Designing a minibinder against an actinomycete NUDIX hydrolase

The target is a NUDIX hydrolase from Actinomycetes, possibly a single domain of the protein.

Target sequence: MTPSPATPVIDTHVILRDGDKVLLSQRGGPYGYGRWHAPSGKLDAGEPLTNGAARELSEETGVEVDPEHLRLVHVVHHKQDAQTERIGLFFLATTWKGEPVNREPEKCLDLRWWSVHELPEDIIAYPEAGLLGYLKGGEQLTEHGWS

The binder is a helical miniprotein of 79 residues.

Starting sequence: LEELAAELRAMSLEEQREFWRREFRRAIEKVAERRYGGPHPALEAKVLRGLDAMSDDDIDQMVMPEAEMLANVDRMAEQ

Here is the predicted structure of the unmutated complex.
């Protein structure tokens, strides 16, 4: 079998930050029920990264952010399983229009602001790596699941 | 779990959704038996509705042992 180039799934995550608080979404379906994560989703074909991040944020929360105001703050190279890799782009937004509302009640139990000093313990591990990587500062890349 | 992941990767996303519906029906039956002494249509409807609402990206990320499935169904039953 000839090795081929990597073909990771690309997803975007938005850390919406108001002072020392970030917005997290609580999963409502049977995958990760009750666990928290940043608004996020898979990048569409032909879609620039910042447009994808803004689109997902709007779809999930109704918050509107100008893609030019999204700042890339961390990247997670995630090994999901032996055959699947992801590149997660974590963008910071500190200015936006609108108030967050739960626009996907079949998928989301709650949208809530959390202090960065008192984050919930039950954050999904992959997006948690990106959020914590951003909060710690320093290195802007995490290789998650490659052990 | 790597064996399960390999099986899932051999399926289309539509096939993966059907696989998970079957697996979650088993998990629902176990939780319903424990909690209610038998079938519980409201719990089944709730879990399957949640599963059906999951995005393709969520399904693509989904590799889960039985213990985790049971725990998730059990938490959904508490609501």
């Amino acid at each position: 079998m000839t090795p081929s180039p990597a073909t990771p799934v690309i997803d975007t995550h938005v850390i919406l930050r108001d002072g020392d608080k970030v917005l997290l979404s609580q999963r409502g379906g049977p995958y990760g029920y009750g666990r928290w994560h940043a608004p996020s989703g898979k990048l569409d074909a032909g879609e620039p990264l910042t447009n994808g991040a803004a689109r997902e944020l709007s779809e999930e929360t109704g918050v509107e952010v100008d893609p030019e105001h999204l700042r890339l703050v961390h990247v997670v190279h995630h090994k999901q399983d032996a055959q699947t890799e992801r590149i997660g782009l974590f963008f910071l937004a500190t200015t936006w229009k609108g108030e967050p509302v739960n626009r996907e009640p079949e998928k989301c139990l709650d949208l809530r602001w959390w202090s960065v000093h008192e984050l919930p313990e039950d954050i999904i591990a992959y997006p948690e790596a990106g959020l914590l990587g951003y909060l710690k500062g320093g290195e802007q890349l995490t290789e998650h699941g490659w052990s | 779990l790597e064996e399960l992941a390999a099986e899932l990767r051999a399926m289309s996303l539509e096939e993966q959704r059907e696989f998970w519906r079957r697996e979650f029906r088993r998990a629902i039956e176990k939780v319903a038996e424990r909690r209610y002494g038998g079938p519980h249509p409201a719990l089944e409807a709730k879990v399957l509705r949640g599963l059906d609402a999951m995005s393709d990206d969520d399904i693509d990320q989904m590799v889960m042992p039985e213990a985790e499935m049971l725990a998730n169904v059990d938490r959904m039953a508490e609501q």

The site on the target includes a loop bearing P30, Y31 and Y33, a stretch from Q80 to T84, and strands presenting D11, K42 and R86. All structures and binding outcomes here are predicted, not measured. Each variant makes one substitution in the template, the best design so far, and is compared with it.

Is the binder improved by M to L at position 76, where the helix 5 methionine rests on the target's P30 and Y33? It appears not; predicted binding worsens. Leucine touches the same residues, and the binder's Q79 even gains a hydrogen bond to Y33. The branched side chain may fit less well than flexible methionine.

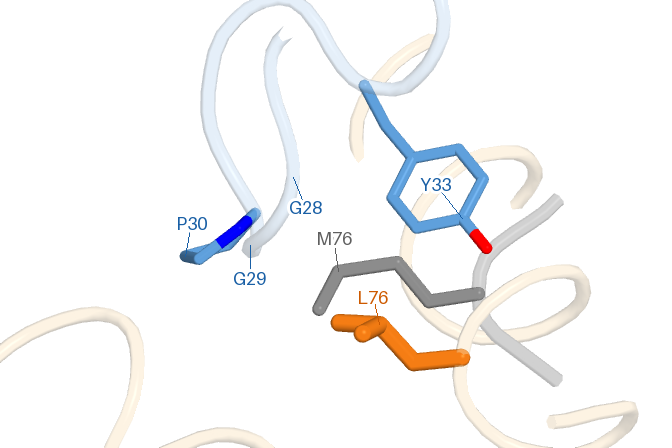
M to L at position 76 near the target's P30 and Y33, with the old side chain gray, the new one orange and target residues blue. Here and below, any dashes link polar atoms that lie close in one sampled model; the text counts only contacts that most of the models share.

In helix 1, R9 forms a salt bridge with the target's D81, hydrogen bonds to T84 and lies against Q83. Does R to H at position 9 favour binding or disfavour it? Neither, the model suggests. Histidine hydrogen bonds to D81 and T84 and still meets Q83, so the salt bridge seems replaceable.

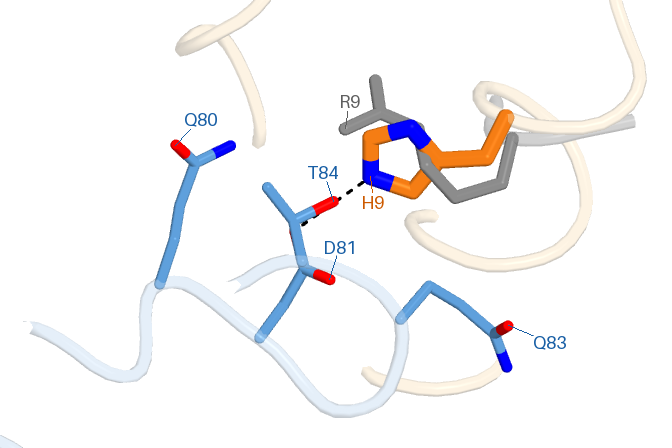
R to H at position 9, with the target's D81, Q83 and T84.

What happens to binding with V to A at position 47, a helix 3 residue that only grazes the target's P30? It is predicted to go down, and the model cannot place the binder with confidence. So faint a contact hardly explains this; valine may help support the binder's own fold.

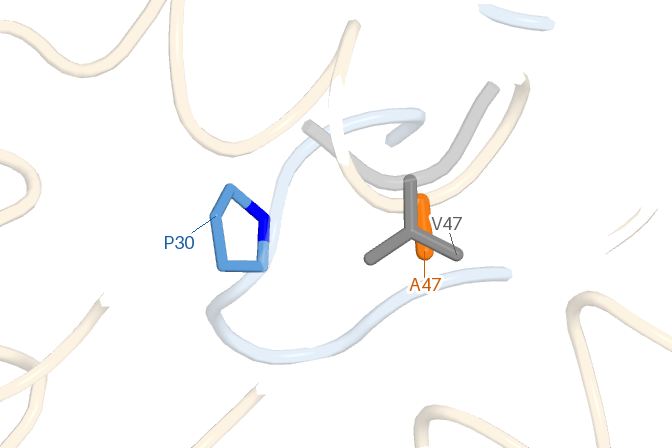
V to A at position 47, with the target's P30.

Could you say whether the binder attaches better after R to Y at position 9, replacing the arginine that meets the target's D81, Q83 and T84? No, it is expected to attach about as before. Tyrosine hydrogen bonds to Q80 and D81 and touches Q83. The binder's N72 gains a hydrogen bond to the Y33 backbone while M54 and M62 lose touch with Y31, changes that may cancel out.

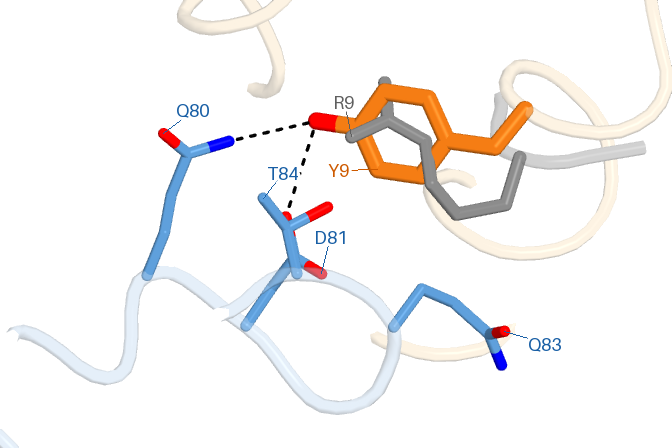
R to Y at position 9, with the target's Q80, D81, Q83 and T84.

How does binding shift, if at all, with L to M at position 51, where helix 3 leans on the target's P30? In the prediction it doesn't shift. Methionine keeps that contact, though the binder's R9 loses its hydrogen bond to T84. Either nonpolar side chain seems adequate, and the template keeps leucine.

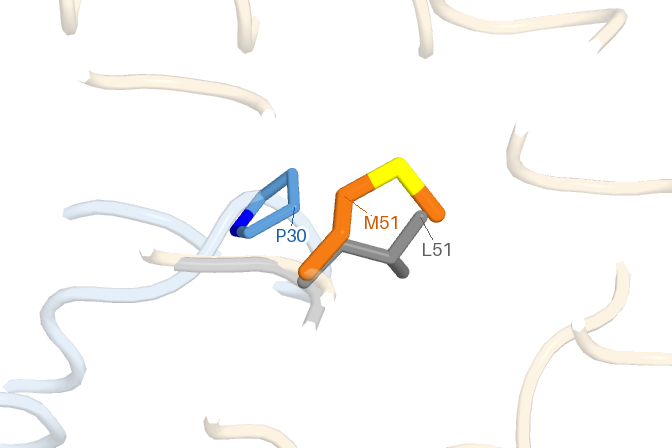
L to M at position 51, with the target's P30.

In helix 4, D57 touches the target's K42 and pairs with R86, but sits near the like charge of D11. Does D to T at position 57 leave binding intact? No, it impairs predicted binding, and no reliable arrangement of the complex emerges. Threonine removes the repulsion but also the salt bridge, and is probably too short to offer anything in exchange.

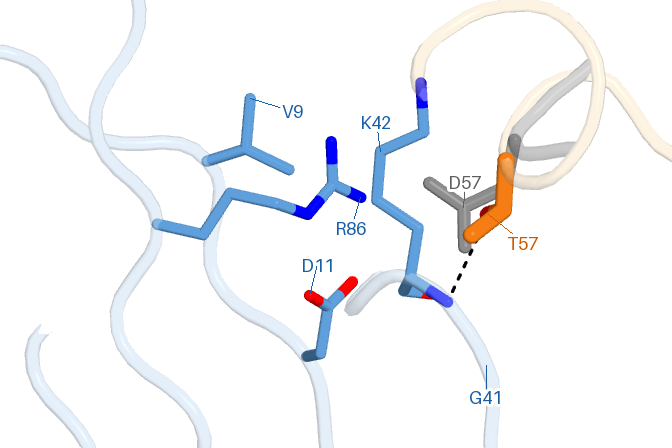
D to T at position 57, with the target's D11, K42 and R86.

Is the binder improved by M to F at position 62, a loop residue lying against the target's Y31? It appears not; computed binding worsens sharply. The binder's placement becomes uncertain, perhaps because a rigid ring cannot settle where methionine does.

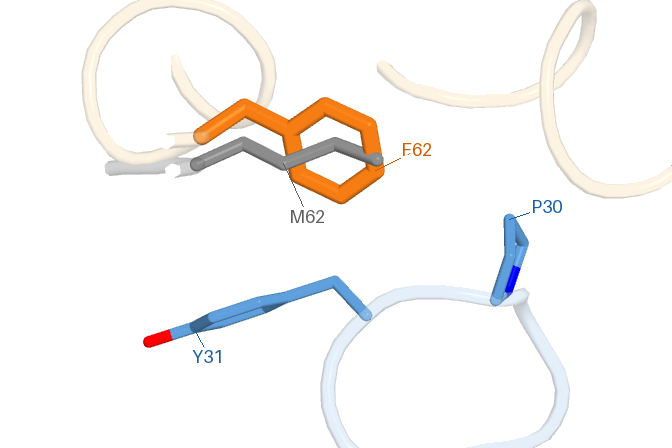
M to F at position 62, with the target's P30 and Y31.

Does D to Y at position 57, replacing the aspartate beside the target's D11, K42 and R86, favour binding or disfavour it? The prediction favours it, and this variant becomes the template. Tyrosine lies against D11, H13, S40, G41, K42 and Y126, and hydrogen bonds to H13. The binder's V47, D60 and Q61 also gain contacts with P30, K42 and Y126, respectively. Since threonine also removes the charge and fares badly, the benefit probably comes from filling this space with a large ring.

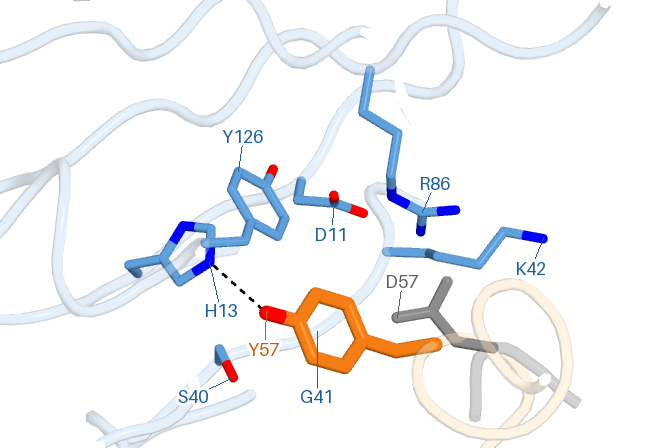
D to Y at position 57, with the target's D11, H13, S40, G41, K42, R86 and Y126.

With Y57 in the template, what happens to binding with M to F at position 62, the methionine beside the target's Y31? It likely goes down. Phenylalanine reaches both P30 and Y31, but the binder's V47 loses P30 and M54 loses Y31. The ring seems to gain its contacts at its neighbours' expense.

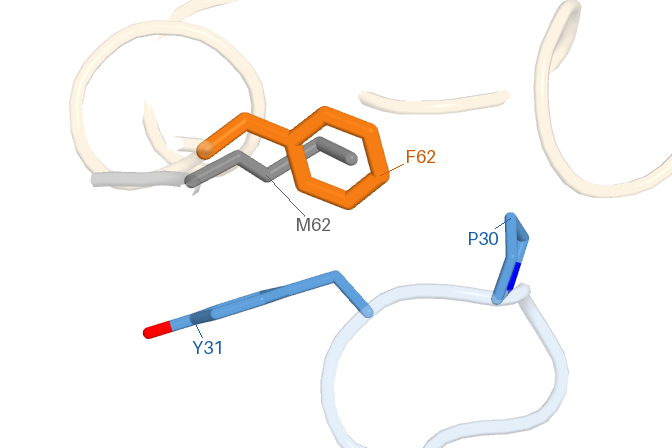
M to F at position 62 in the Y57 template, with the target's P30 and Y31.

Does the binder attach better after M to F at position 76, replacing the methionine on the target's P30 and Y33? No, it is modelled to attach less well. Phenylalanine keeps both contacts and adds G29, while the binder's V47 slips off P30. Taken with the leucine result, this suggests that the spot suits a slender, unbranched chain.

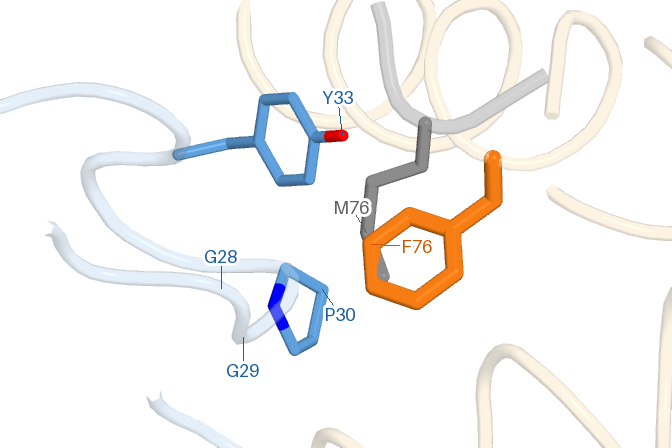
M to F at position 76, with the target's G29, P30 and Y33.

In helix 4, D60 forms salt bridges with the target's K42 and R86, and its backbone hydrogen bonds to Q80. How does binding shift with D to T at position 60? It shifts far downward in the prediction, leaving no dependable model of the complex. The likely cause is that threonine cannot balance those two positive charges.

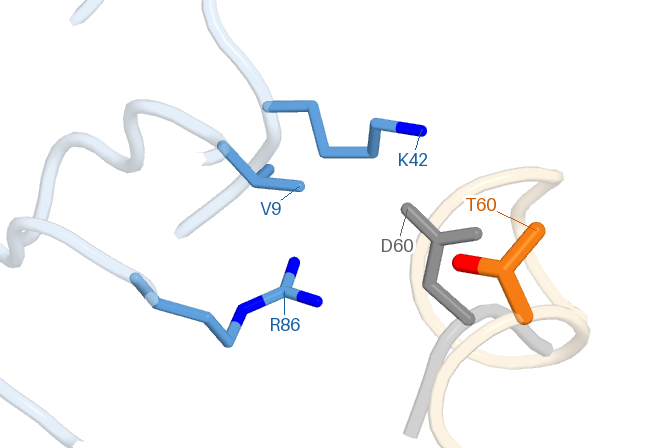
D to T at position 60, laid onto the earlier design's pose, with the target's V9, K42 and R86.

Does Q to E at position 61, where helix 4 meets the target's Y31, R86 and Y126, leave binding intact? No, predicted binding is badly impaired. Glutamate keeps Y31 and R86 but loses Y126. The binder's Y57 also loses S40 and its hydrogen bond to H13, and D60 no longer nestles against K42. The shape scarcely changes, so the added negative charge is the likely problem, even with R86 nearby.

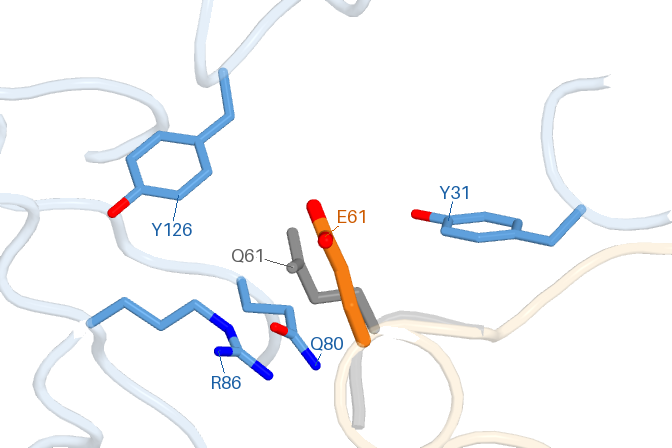
Q to E at position 61, with the target's Y31, Q80, R86 and Y126.

Is the binder improved by Y to H at position 57, where tyrosine spans the target's D11, H13, S40 to K42 and Y126? It appears not; modelled binding is far worse. Histidine hydrogen bonds to D11 and keeps S40 to K42, but misses H13 and Y126. The contacts that the binder's V47, D60 and Q61 gained with tyrosine also vanish. A smaller, more polar ring apparently cannot fill the space.

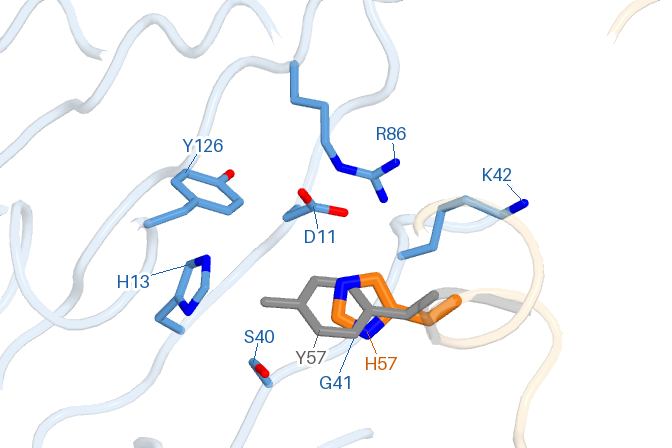
Y to H at position 57, with the target's D11, H13, S40, G41, K42 and Y126.

Does Q to R at position 61, replacing the glutamine against the target's Y31, R86 and Y126, favour binding or disfavour it? Neither, by the prediction. Arginine holds all three contacts, and the binder's Y57 and D58 newly touch R86 and Y31, respectively. Approaching the target's positive R27 may offset those gains, and the template keeps glutamine.

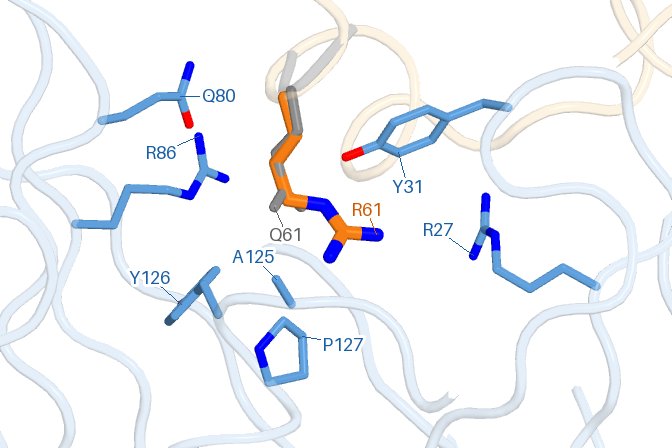
Q to R at position 61, with the target's R27, Y31, R86 and Y126.

What happens to binding with R to V at position 9, where arginine now pairs with the target's D81 and touches Q83? It is predicted to go up, making this variant the template. Valine keeps only Q83, while the binder's N72 gains a hydrogen bond to the Y33 backbone. That bond also appears with tyrosine at position 9, without benefit, so the contacts leave the gain unexplained. A compact side chain may simply sit more easily here.

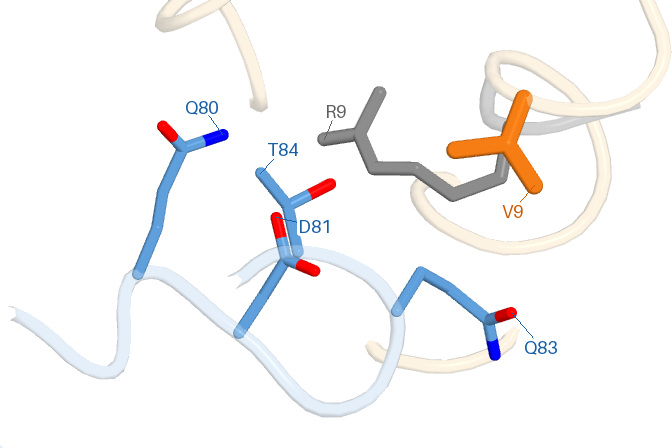
R to V at position 9, with the target's D81, Q83 and T84.

In this template, D60 has a salt bridge to the target's K42 and a backbone hydrogen bond to Q80. Does the binder attach better after D to N at position 60? No, it is expected to attach far less well, and its position on the target is unresolved. Asparagine is nearly the same shape as aspartate but neutral, which points to the charge as the important feature.

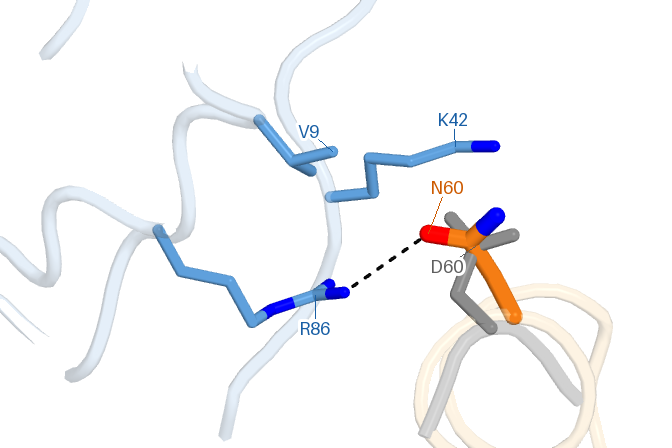
D to N at position 60, with the target's V9, K42 and R86.

How does binding shift with E to A at position 2, where helix 1 just brushes the target's A82? The computed binding doesn't shift. Alanine makes no lasting contact, suggesting that this end of the helix contributes little. The template keeps glutamate.

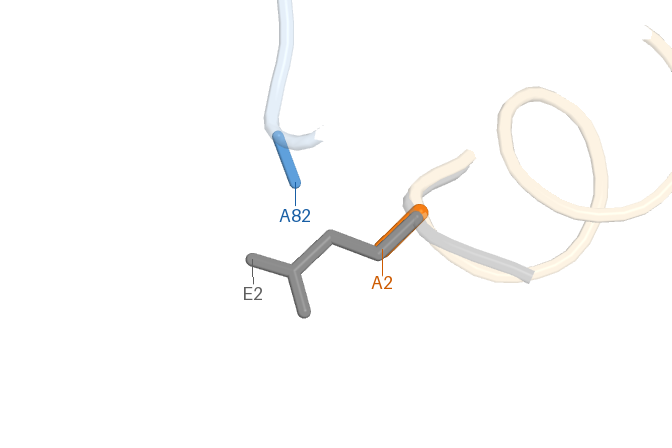
E to A at position 2, with the target's A82.

In helix 5, N72 touches the target's P30 and hydrogen bonds to the backbone of G32 and Y33. Does N to T at position 72 leave binding intact? Yes, and it is predicted to improve it, so this variant becomes the template. Threonine keeps P30 but neither hydrogen bond. The binder's Y57 regains contact with Y126, while M64 loses Y31 and M76 loses G29. Threonine's methyl group may suit the proline, though the contacts give no clear explanation.

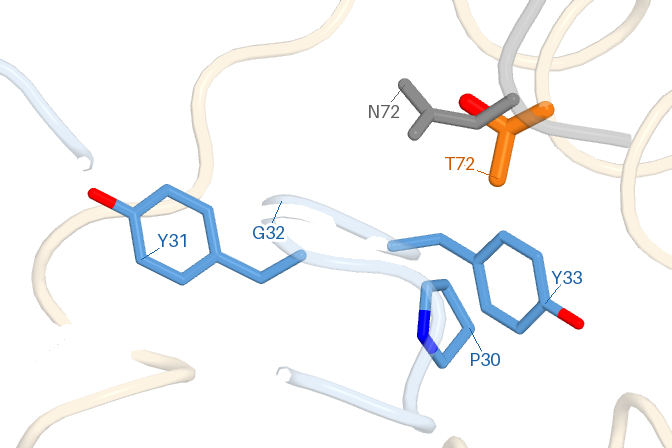
N to T at position 72, with the target's P30, G32 and Y33.

Is the binder improved by D to F at position 60, replacing the aspartate that pairs with the target's K42 and R86? It appears not; predicted binding falls steeply, with no trustworthy placement of the binder. Like threonine and asparagine, phenylalanine lacks the negative charge, and its bulk may add crowding.

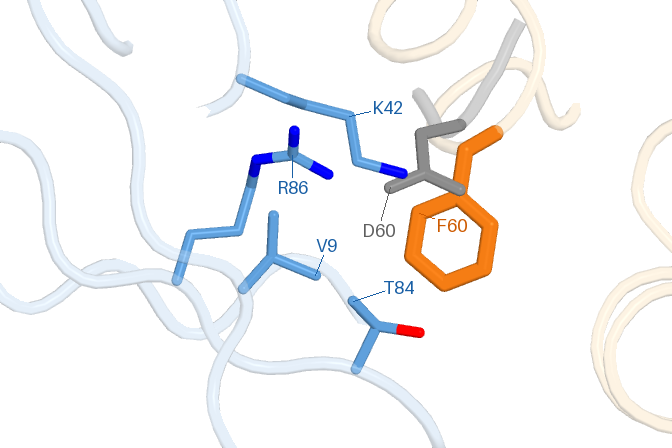
D to F at position 60, laid onto the earlier design's pose, with the target's V9, K42, T84 and R86.

The best design overall combines R to V at position 9, D to Y at position 57 and N to T at position 72. It is predicted to bind far better than the starting design, with a confidently modelled interface.

Final sequence: LEELAAELVAMSLEEQREFWRREFRRAIEKVAERRYGGPHPALEAKVLRGLDAMSDYDIDQMVMPEAEMLATVDRMAEQ

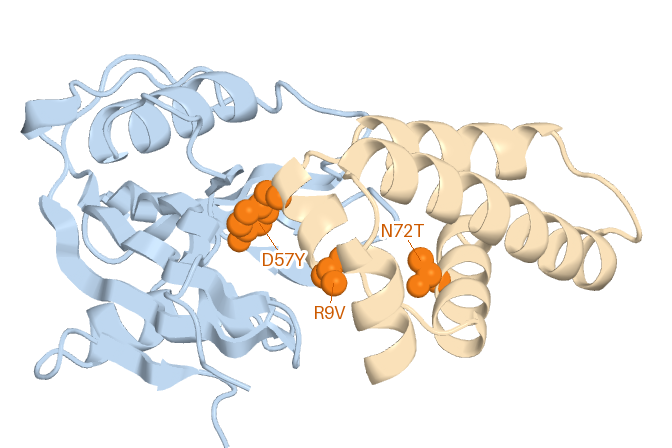
The whole final complex, with the target pale blue, the binder pale orange and side chains that differ from the start as orange spheres.

What does this target want from a binder? The predictions favour a helix 4 with tyrosine at position 57, filling the space by the target's D11, S40 to K42 and Y126, and aspartate at position 60, pairing with K42 and R86. Glutamine or arginine serves at position 61. Around the target's P30, Y31 and Y33, they favour flexible methionines at binder positions 62 and 76, threonine at 72, valine at 47 and leucine or methionine at 51. Helix 1 is more forgiving, with valine preferred at position 9 and no need for a salt bridge to the target's D81.

The predictions argue against removing the charge at position 60, adding a negative one at 61, shrinking 47 or 57, placing phenylalanine at 62 or 76, or using leucine at 76. A side chain that touches more of the target does not necessarily make a better design.